A tyrosine on a helix of the target, a bacterial DUF4411 family protein, offered a nanobody binder both an aromatic ring to lean against and a hydroxyl for hydrogen bonding. Every structure and binding effect described here was predicted by computation, not measured.

Target sequence: MNKYLIDTNIFIESAYRFYAFDICPGFWEFLNKCARLDSVKSIDKVYKEITSDNPKLQDFKEQLNNRRFFLSIENISLESYAEVSQALQTMQYTDIAIKDFSKGADYFLVALAYQESYTIVTHEAKSGNNAKNTIKIPNVCESLKIDCIDIAEFLRREQARFILENTTQQES

Starting nanobody: QLQLVESGGGLVQAGGSLRLSCTASGSAIAMGWFRQGPGKEREFVAVIWVEYGITYYVDSVKGRFTISRDNAKNTLYLQMNSLKSEDTAVYYCAASLPMPVDFSYWGKGTRVTVSS

Here is the predicted structure of the unmutated complex.
């Protein structure tokens, strides 16, 4: 069974841009199915980062939370944190970039994925080796040999299909 | 340059309590306590993630020691209850910056002696 961790931007960008609840409800039904099968999780910090005023997204995140979808970061070992920190040092990021990365959910997502062999699903794109001021999840994952995919690849791996509903024809 | 100053050490009877304090000149990603007993290697005691308040303890102190932080005063605490003679050590405050859990900044230490 594949195991995935979902980044905050998957929830936010899907709700507002790519798979809005009114346009593609199938996406949210599919994600809920994956959550029921325990193939997809996230962490408590991501739960706290989902602060939008979209009522459907807020309802959806609370349903997931009631199913223990958002894992506690308390179970991440100090050894796992140290391995991620060593990778960041090797990649020569600035002190400010490291501090910002360590304040957000990203650091903890990578550490948990390292510890428990999760695949990370994120909209973040890899940045070039010259971009030392901003840390991107895919760059860190490459260094730590963590599988890191975008939403399209996730949907393909999990064999999602969304099709247009039949429209009831009205007579005039 | 982050500076750390410990206080609160002293002599205490077994079963007693002490609270150690550490004042920091700036913020850190994680702060913690380490100790070095007579003739022993320095060992980890407790750490707190400053932003989230998540804590970790070495097994020998779980349930007896509590790490906490006052963000307004930039002060780290270690509440030590039910003290045992094996807790006798010099206690060091440490801070992790810029690398999480890579403790680069250390205080000079405060001595705790637990008498039987």
């Amino acid at each position: 069974m594949n195991k995935y961790l979902i980044d905050t931007n998957i929830f936010i960008e899907s709700a507002y841009r790519f798979y809005a609840f009114d346009i593609c409800p199938g996406f949210w039904e599919f994600l809920n199915k994956c959550a029921r099968l325990d193939s997809v999780k996230s962490i408590d910090k991501v739960y706290k980062e989902i602060t939008s005023d979209n009522p459907k997204l807020q309802d959806f995140k609370e349903q997931l939370n009631n199913r223990r979808f958002f894992l506690s970061i308390e179970n991440i070992s100090l050894e796992s944190y140290a391995e991620v920190s060593q990778a960041l040092q090797t990649m020569q990021y600035t002190d400010i970039a490291i501090k910002d990365f360590s304040k957000g959910a990203d650091y903890f997502l990578v550490a948990l994925a390292y510890q428990e062999s999760y695949t990370i699903v994120t909209h973040e794109a890899k940045s070039g080796n010259n971009a030392k001021n901003t840390i991107k999840i895919p760059n860190v994952c490459e260094s730590l040999k963590i599988d890191c995919i975008d939403i399209a690849e996730f949907l393909r791996r999990e064999q999602a299909r969304f099709i247009l509903e039949n429209t009831t024809q009205q007579e005039s | 340059q982050l500076q750390l100053v410990e206080s609160g050490g002293g002599l205490v009877q077994a079963g007693g309590s002490l609270r150690l304090s550490c004042t920091a000149s700036g913020s850190a990603i994680a702060m913690g306590w380490f100790r070095q007993g007579p003739g022993k290697e320095r060992e980890f005691v407790a750490v707190i993630w400053v932003e989230y308040g998540i804590t970790y303890y070495v097994d020998s102190v779980k349930g007896r020691f509590t790490i906490s932080r006052d963000n307004a005063k930039n002060t780290l605490y270690l509440q030590m209850n039910s003290l045992k003679s094996e807790d006798t050590a010099v206690y060091y405050c440490a801070a992790s910056l810029p690398m999480p859990v890579d403790f680069s900044y250390w205080g000079k230490g405060t001595r705790v002696t637990v008498s039987s």

Numbering ran sequentially along each chain rather than by an antibody scheme. That tyrosine, target Y81, initially met binder W49, Y56 and V101. Each step was made on the parent sequence, the best design up to that point, and compared with it.

## Step 1: P100A

The binder swap P100A was predicted to be damaging. Proline had rested against target S102 and Y107, with its backbone hydrogen-bonded to target S85. Alanine gave no reliable binding pose, perhaps because it offered less surface and left the loop more flexible.

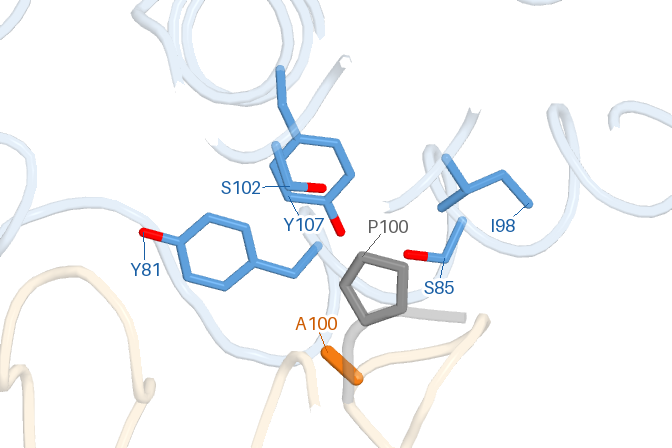
Binder P100A is shown with the old side chain gray, the new one orange, and target Y81, S85, S102 and Y107 blue. The close-ups each come from a single predicted structure, whose polar contacts are dashed; the discussion ignores those that don't recur across predictions.

## Step 2: P100I

With P100I, the modelled interface deteriorated. Isoleucine had ample nonpolar surface for target Y107, yet the binder could not be placed with confidence. Together with alanine, this suggested that proline's ring shape or backbone restraint mattered more than hydrophobicity.

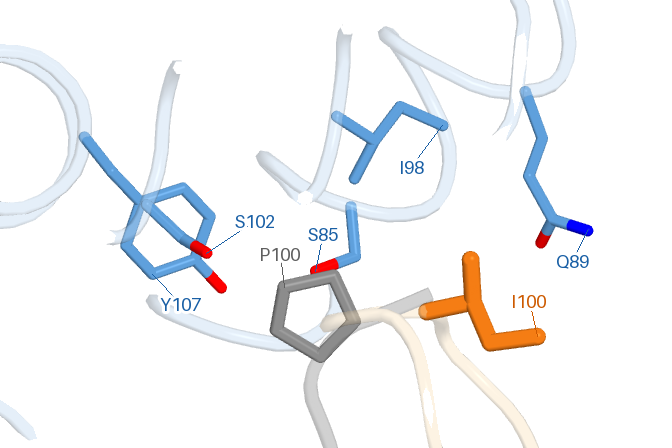
Binder P100I appears beside target S85, I98, S102 and Y107.

## Step 3: Y52H

Y52H was predicted to be tolerated, ranking about level with the parent sequence, and was not carried forward. Histidine preserved the hydrogen bond and packing with target K45. It met target I73 while giving up F108 and a hydrogen bond to the K103 backbone, apparently an even trade.

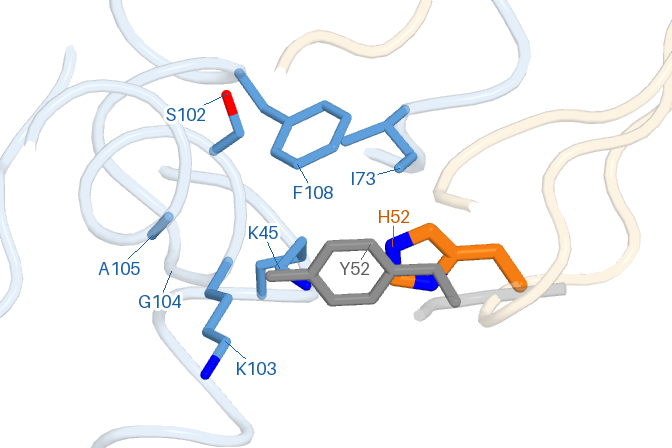
Binder Y52H is drawn with target K45, I73, K103 and F108.

## Step 4: Y56A

The swap Y56A was predicted to be harmful. Tyrosine had lain against target L78 and Y81, hydrogen-bonding to Y81 and the backbone of I76. A methyl group could supply neither bond and far less surface, which probably explained why no dependable pose emerged.

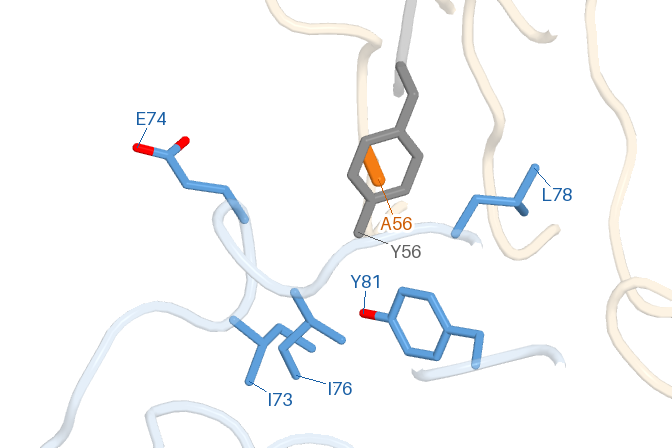
Binder Y56A is shown near target I76, L78 and Y81.

## Step 5: W49Y

The modelled interface deteriorated after W49Y. Tryptophan had contacted an aromatic cluster on the target, formed by Y81, Y107 and F108. Tyrosine left the binder's placement uncertain, suggesting that an aromatic ring alone did not ensure a fit.

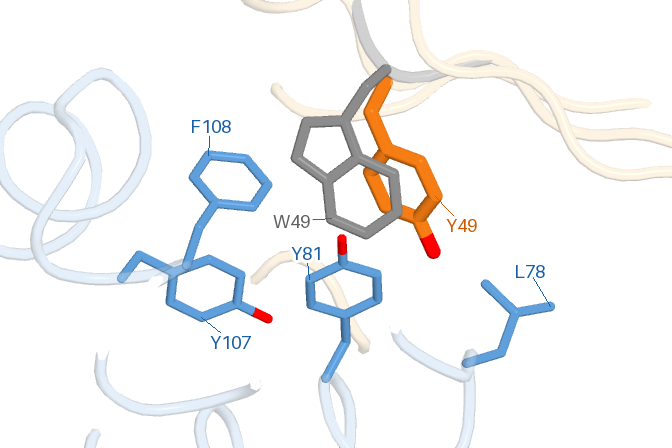
Binder W49Y, laid onto the earlier pose, appears with target Y81, Y107 and F108.

## Step 6: Y56I and P100I

Combining Y56I with P100I was predicted to be damaging. The binder lost the hydroxyl that had reached the target I76 backbone and the proline beside target Y107, and no convincing pose remained. Since P100I had fared poorly alone, the cost of Y56I was unclear.

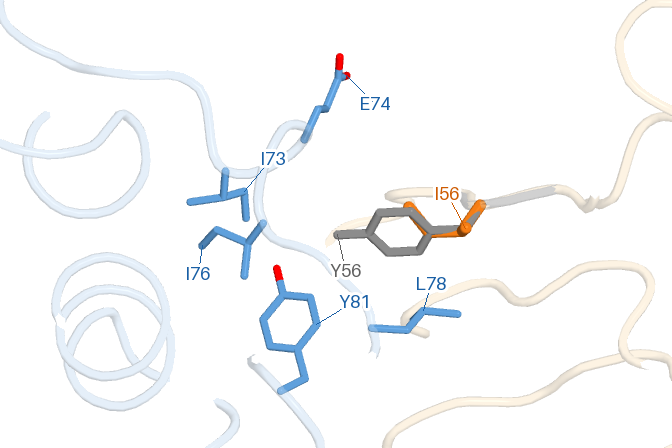
Binder Y56I, overlaid on the earlier pose, is shown with target I76, L78 and Y81.

## Step 7: S27R and E51Q

S27R and E51Q together were predicted to be harmful. Binder S27 had made no lasting target contact, and E51 had only grazed target K103. Both swaps shifted the binder's charge toward positive, but these sparse contacts did not explain why the pose became unreliable.

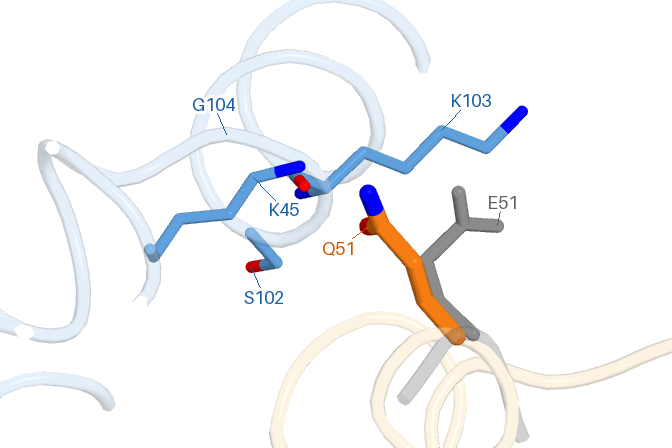
Binder E51Q, placed on the earlier pose, appears near target K45 and K103.

## Step 8: Y56I and P100S

When Y56I was paired with P100S, the modelled interface deteriorated. The old side chains had met target L78 and Y107, respectively, and the new contacts could not be trusted. A small polar residue at binder position 100 thus did not rescue a design carrying I56.

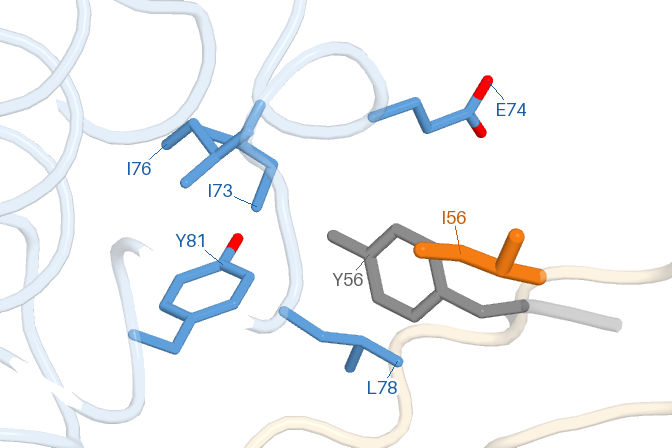
Binder Y56I is drawn among target I73, I76, L78 and Y81.

## Step 9: S27K and Y52F

The pair S27K and Y52F was predicted to be damaging, and the pose was left unresolved. Phenylalanine lacked the hydroxyl with which binder Y52 had bonded to target K45 and the K103 backbone. That loss was a plausible cause, although the added lysine, at a position without steady contact, could also have contributed.

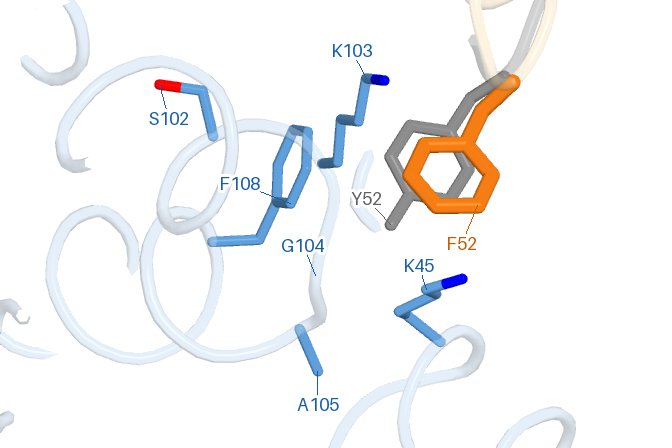
Binder Y52F, laid onto the earlier pose, is shown with target K45, K103 and F108.

## Step 10: I29S

I29S was predicted to be harmful, so the starting design remained the parent sequence. Isoleucine had only brushed target S102, too little to explain why serine yielded no credible pose. Its bulk may have helped support the binder's own loop.

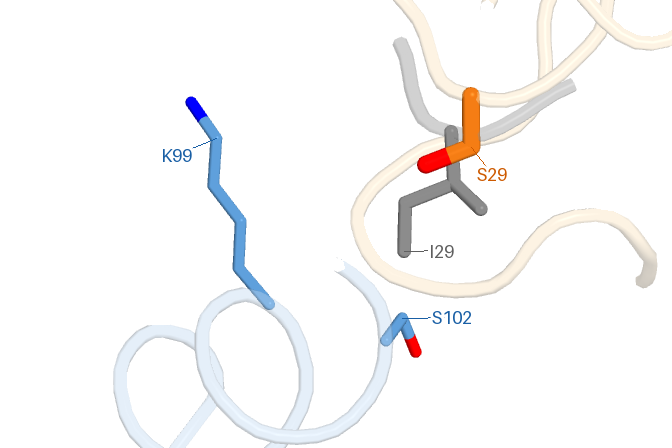
Binder I29S appears beside target K99 and S102.

## Step 11: W49M

With W49M, the modelled interface improved, and the variant became the parent sequence. Methionine kept contact with target Y81 but not Y107 or F108. Elsewhere, binder P98 gained packing against target I98 and K99, and binder D102 hydrogen-bonded to target Q89, while the bond from binder P100 to target S85 disappeared. A flexible nonpolar chain may have let the binder settle in a way that the rigid rings of tryptophan and tyrosine did not.

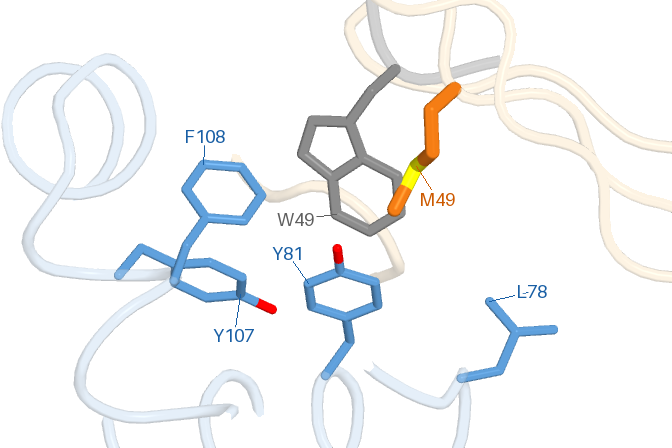
Binder W49M is shown with target L78, Y81, Y107 and F108.

## Step 12: Y52H and P98Y

Y52H with P98Y was predicted to be strongly advantageous, and both swaps were carried forward. Histidine retained the hydrogen bond to target K45 and the I73 contact that tyrosine had made in this parent sequence. Binder Y98 lay against target D95 and K99, where proline had met I98 and K99, and its backbone hydrogen-bonded to target S102. Target Y81 exchanged contact with binder Y56 for P100, and binder M99 left target L88.

The earlier neutrality of Y52H hinted that P98Y drove the gain, but neither swap was tested alone in this background.

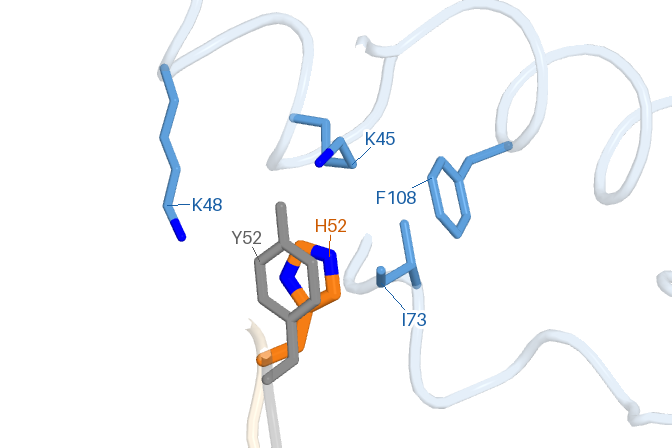
Binder Y52H appears with target K45, K48, I73 and F108.

## Step 13: E51H and Y56F

After E51H and Y56F, the modelled interface deteriorated sharply. Binder E51 had by then formed a salt bridge with target K45, which histidine scarcely reached. Binder F56 contacted target S77, L78 and Y81 but had no hydroxyl for the I76 backbone. Binder H52 also gained target F108, while P100 lost target Y81. Extra packing apparently could not replace the polar bonds, though the swaps' effects were not separated.

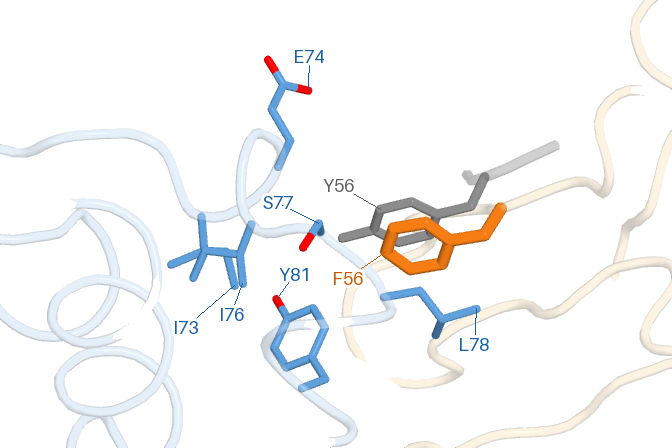
Binder Y56F is drawn with target I76, S77, L78 and Y81.

## Step 14: I29Y

The swap I29Y was predicted to be helpful and joined the parent sequence. Where isoleucine had hardly reached target S102, tyrosine pressed against it and hydrogen-bonded to its backbone. Binder V47 also gained contact with target L78, and binder D102 bonded to target S85. A long ring with a polar tip seemed to span a gap too wide for isoleucine or serine.

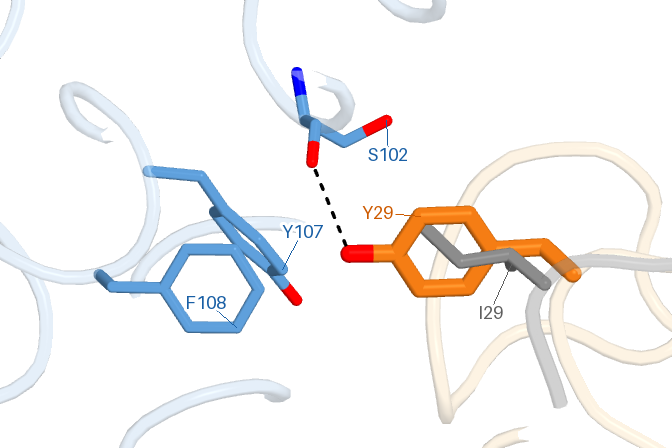
Binder I29Y is shown near target S102, Y107 and F108.

## Step 15: Y98S

Y98S was predicted to be severely damaging. Serine made no persistent contact, forfeiting the packing against target D95 and K99 and the backbone bond to S102. Hydrogen bonds from binder H52 to target K45 and from binder D102 to target S85 vanished too. The ring, able to rest on the carbon portions of charged side chains, had probably steadied the wider interface.

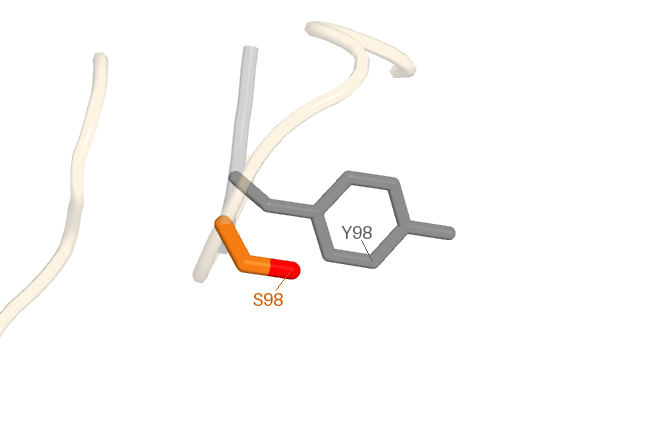
Binder Y98S is shown with the old binder laid onto the new pose and no target residue close enough to draw.

## Step 16: Y29R and Y56V

The modelled interface deteriorated greatly with Y29R and Y56V. Arginine hydrogen-bonded to target S102 without tyrosine's packing, while valine lost the bond to the target I76 backbone and only skimmed I76 and L78. The binder shifted: its H52 moved from target I73 toward K45 and S102, its I54 went from target E74 to F108, and its Y98 left target K99. Either swap could have been responsible.

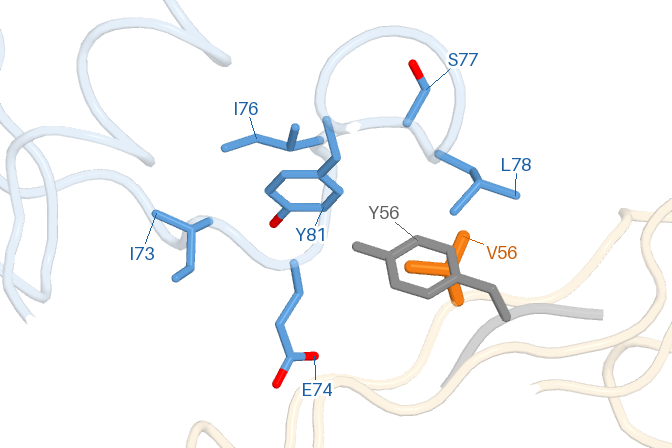
Binder Y56V appears with target I76, S77, L78 and Y81.

## The resulting design

The best design came from step 14 and carried I29Y, W49M, Y52H and P98Y. It ranked far above the start, with a confidently predicted interface.

Final nanobody: QLQLVESGGGLVQAGGSLRLSCTASGSAYAMGWFRQGPGKEREFVAVIMVEHGITYYVDSVKGRFTISRDNAKNTLYLQMNSLKSEDTAVYYCAASLYMPVDFSYWGKGTRVTVSS

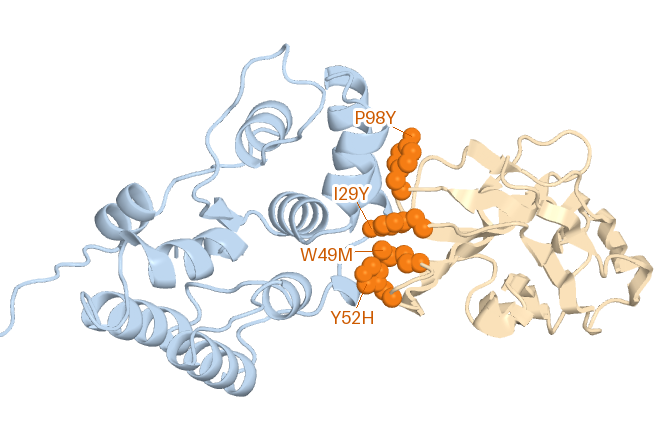
The final complex is shown with the target pale blue, the binder pale orange, and side chains that differ from the start as orange spheres.

The predictions favored a nonpolar center, with binder M49, P100 and V101 around target Y81, binder F44 and V47 against target L78, and binder M99 beside target I98 and Y107. Flexible methionine suited position 49 better than either aromatic residue, whereas position 100 did best with proline.

Around that center, they favored side chains that combined packing with polar bonds: tyrosine at 56 for the target I76 backbone, tyrosines at 29 and 98 near target S102, and a hydrogen-bonding ring at 52 for target K45. Binder D102 added bonds to target S85 and Q89. They argued against shrinking binder positions 29, 56 or 98 and against replacing P100. On the weaker evidence of paired swaps, they also discouraged phenylalanine at 52 or 56, a positive charge at 27, and removal of the negative charge at 51.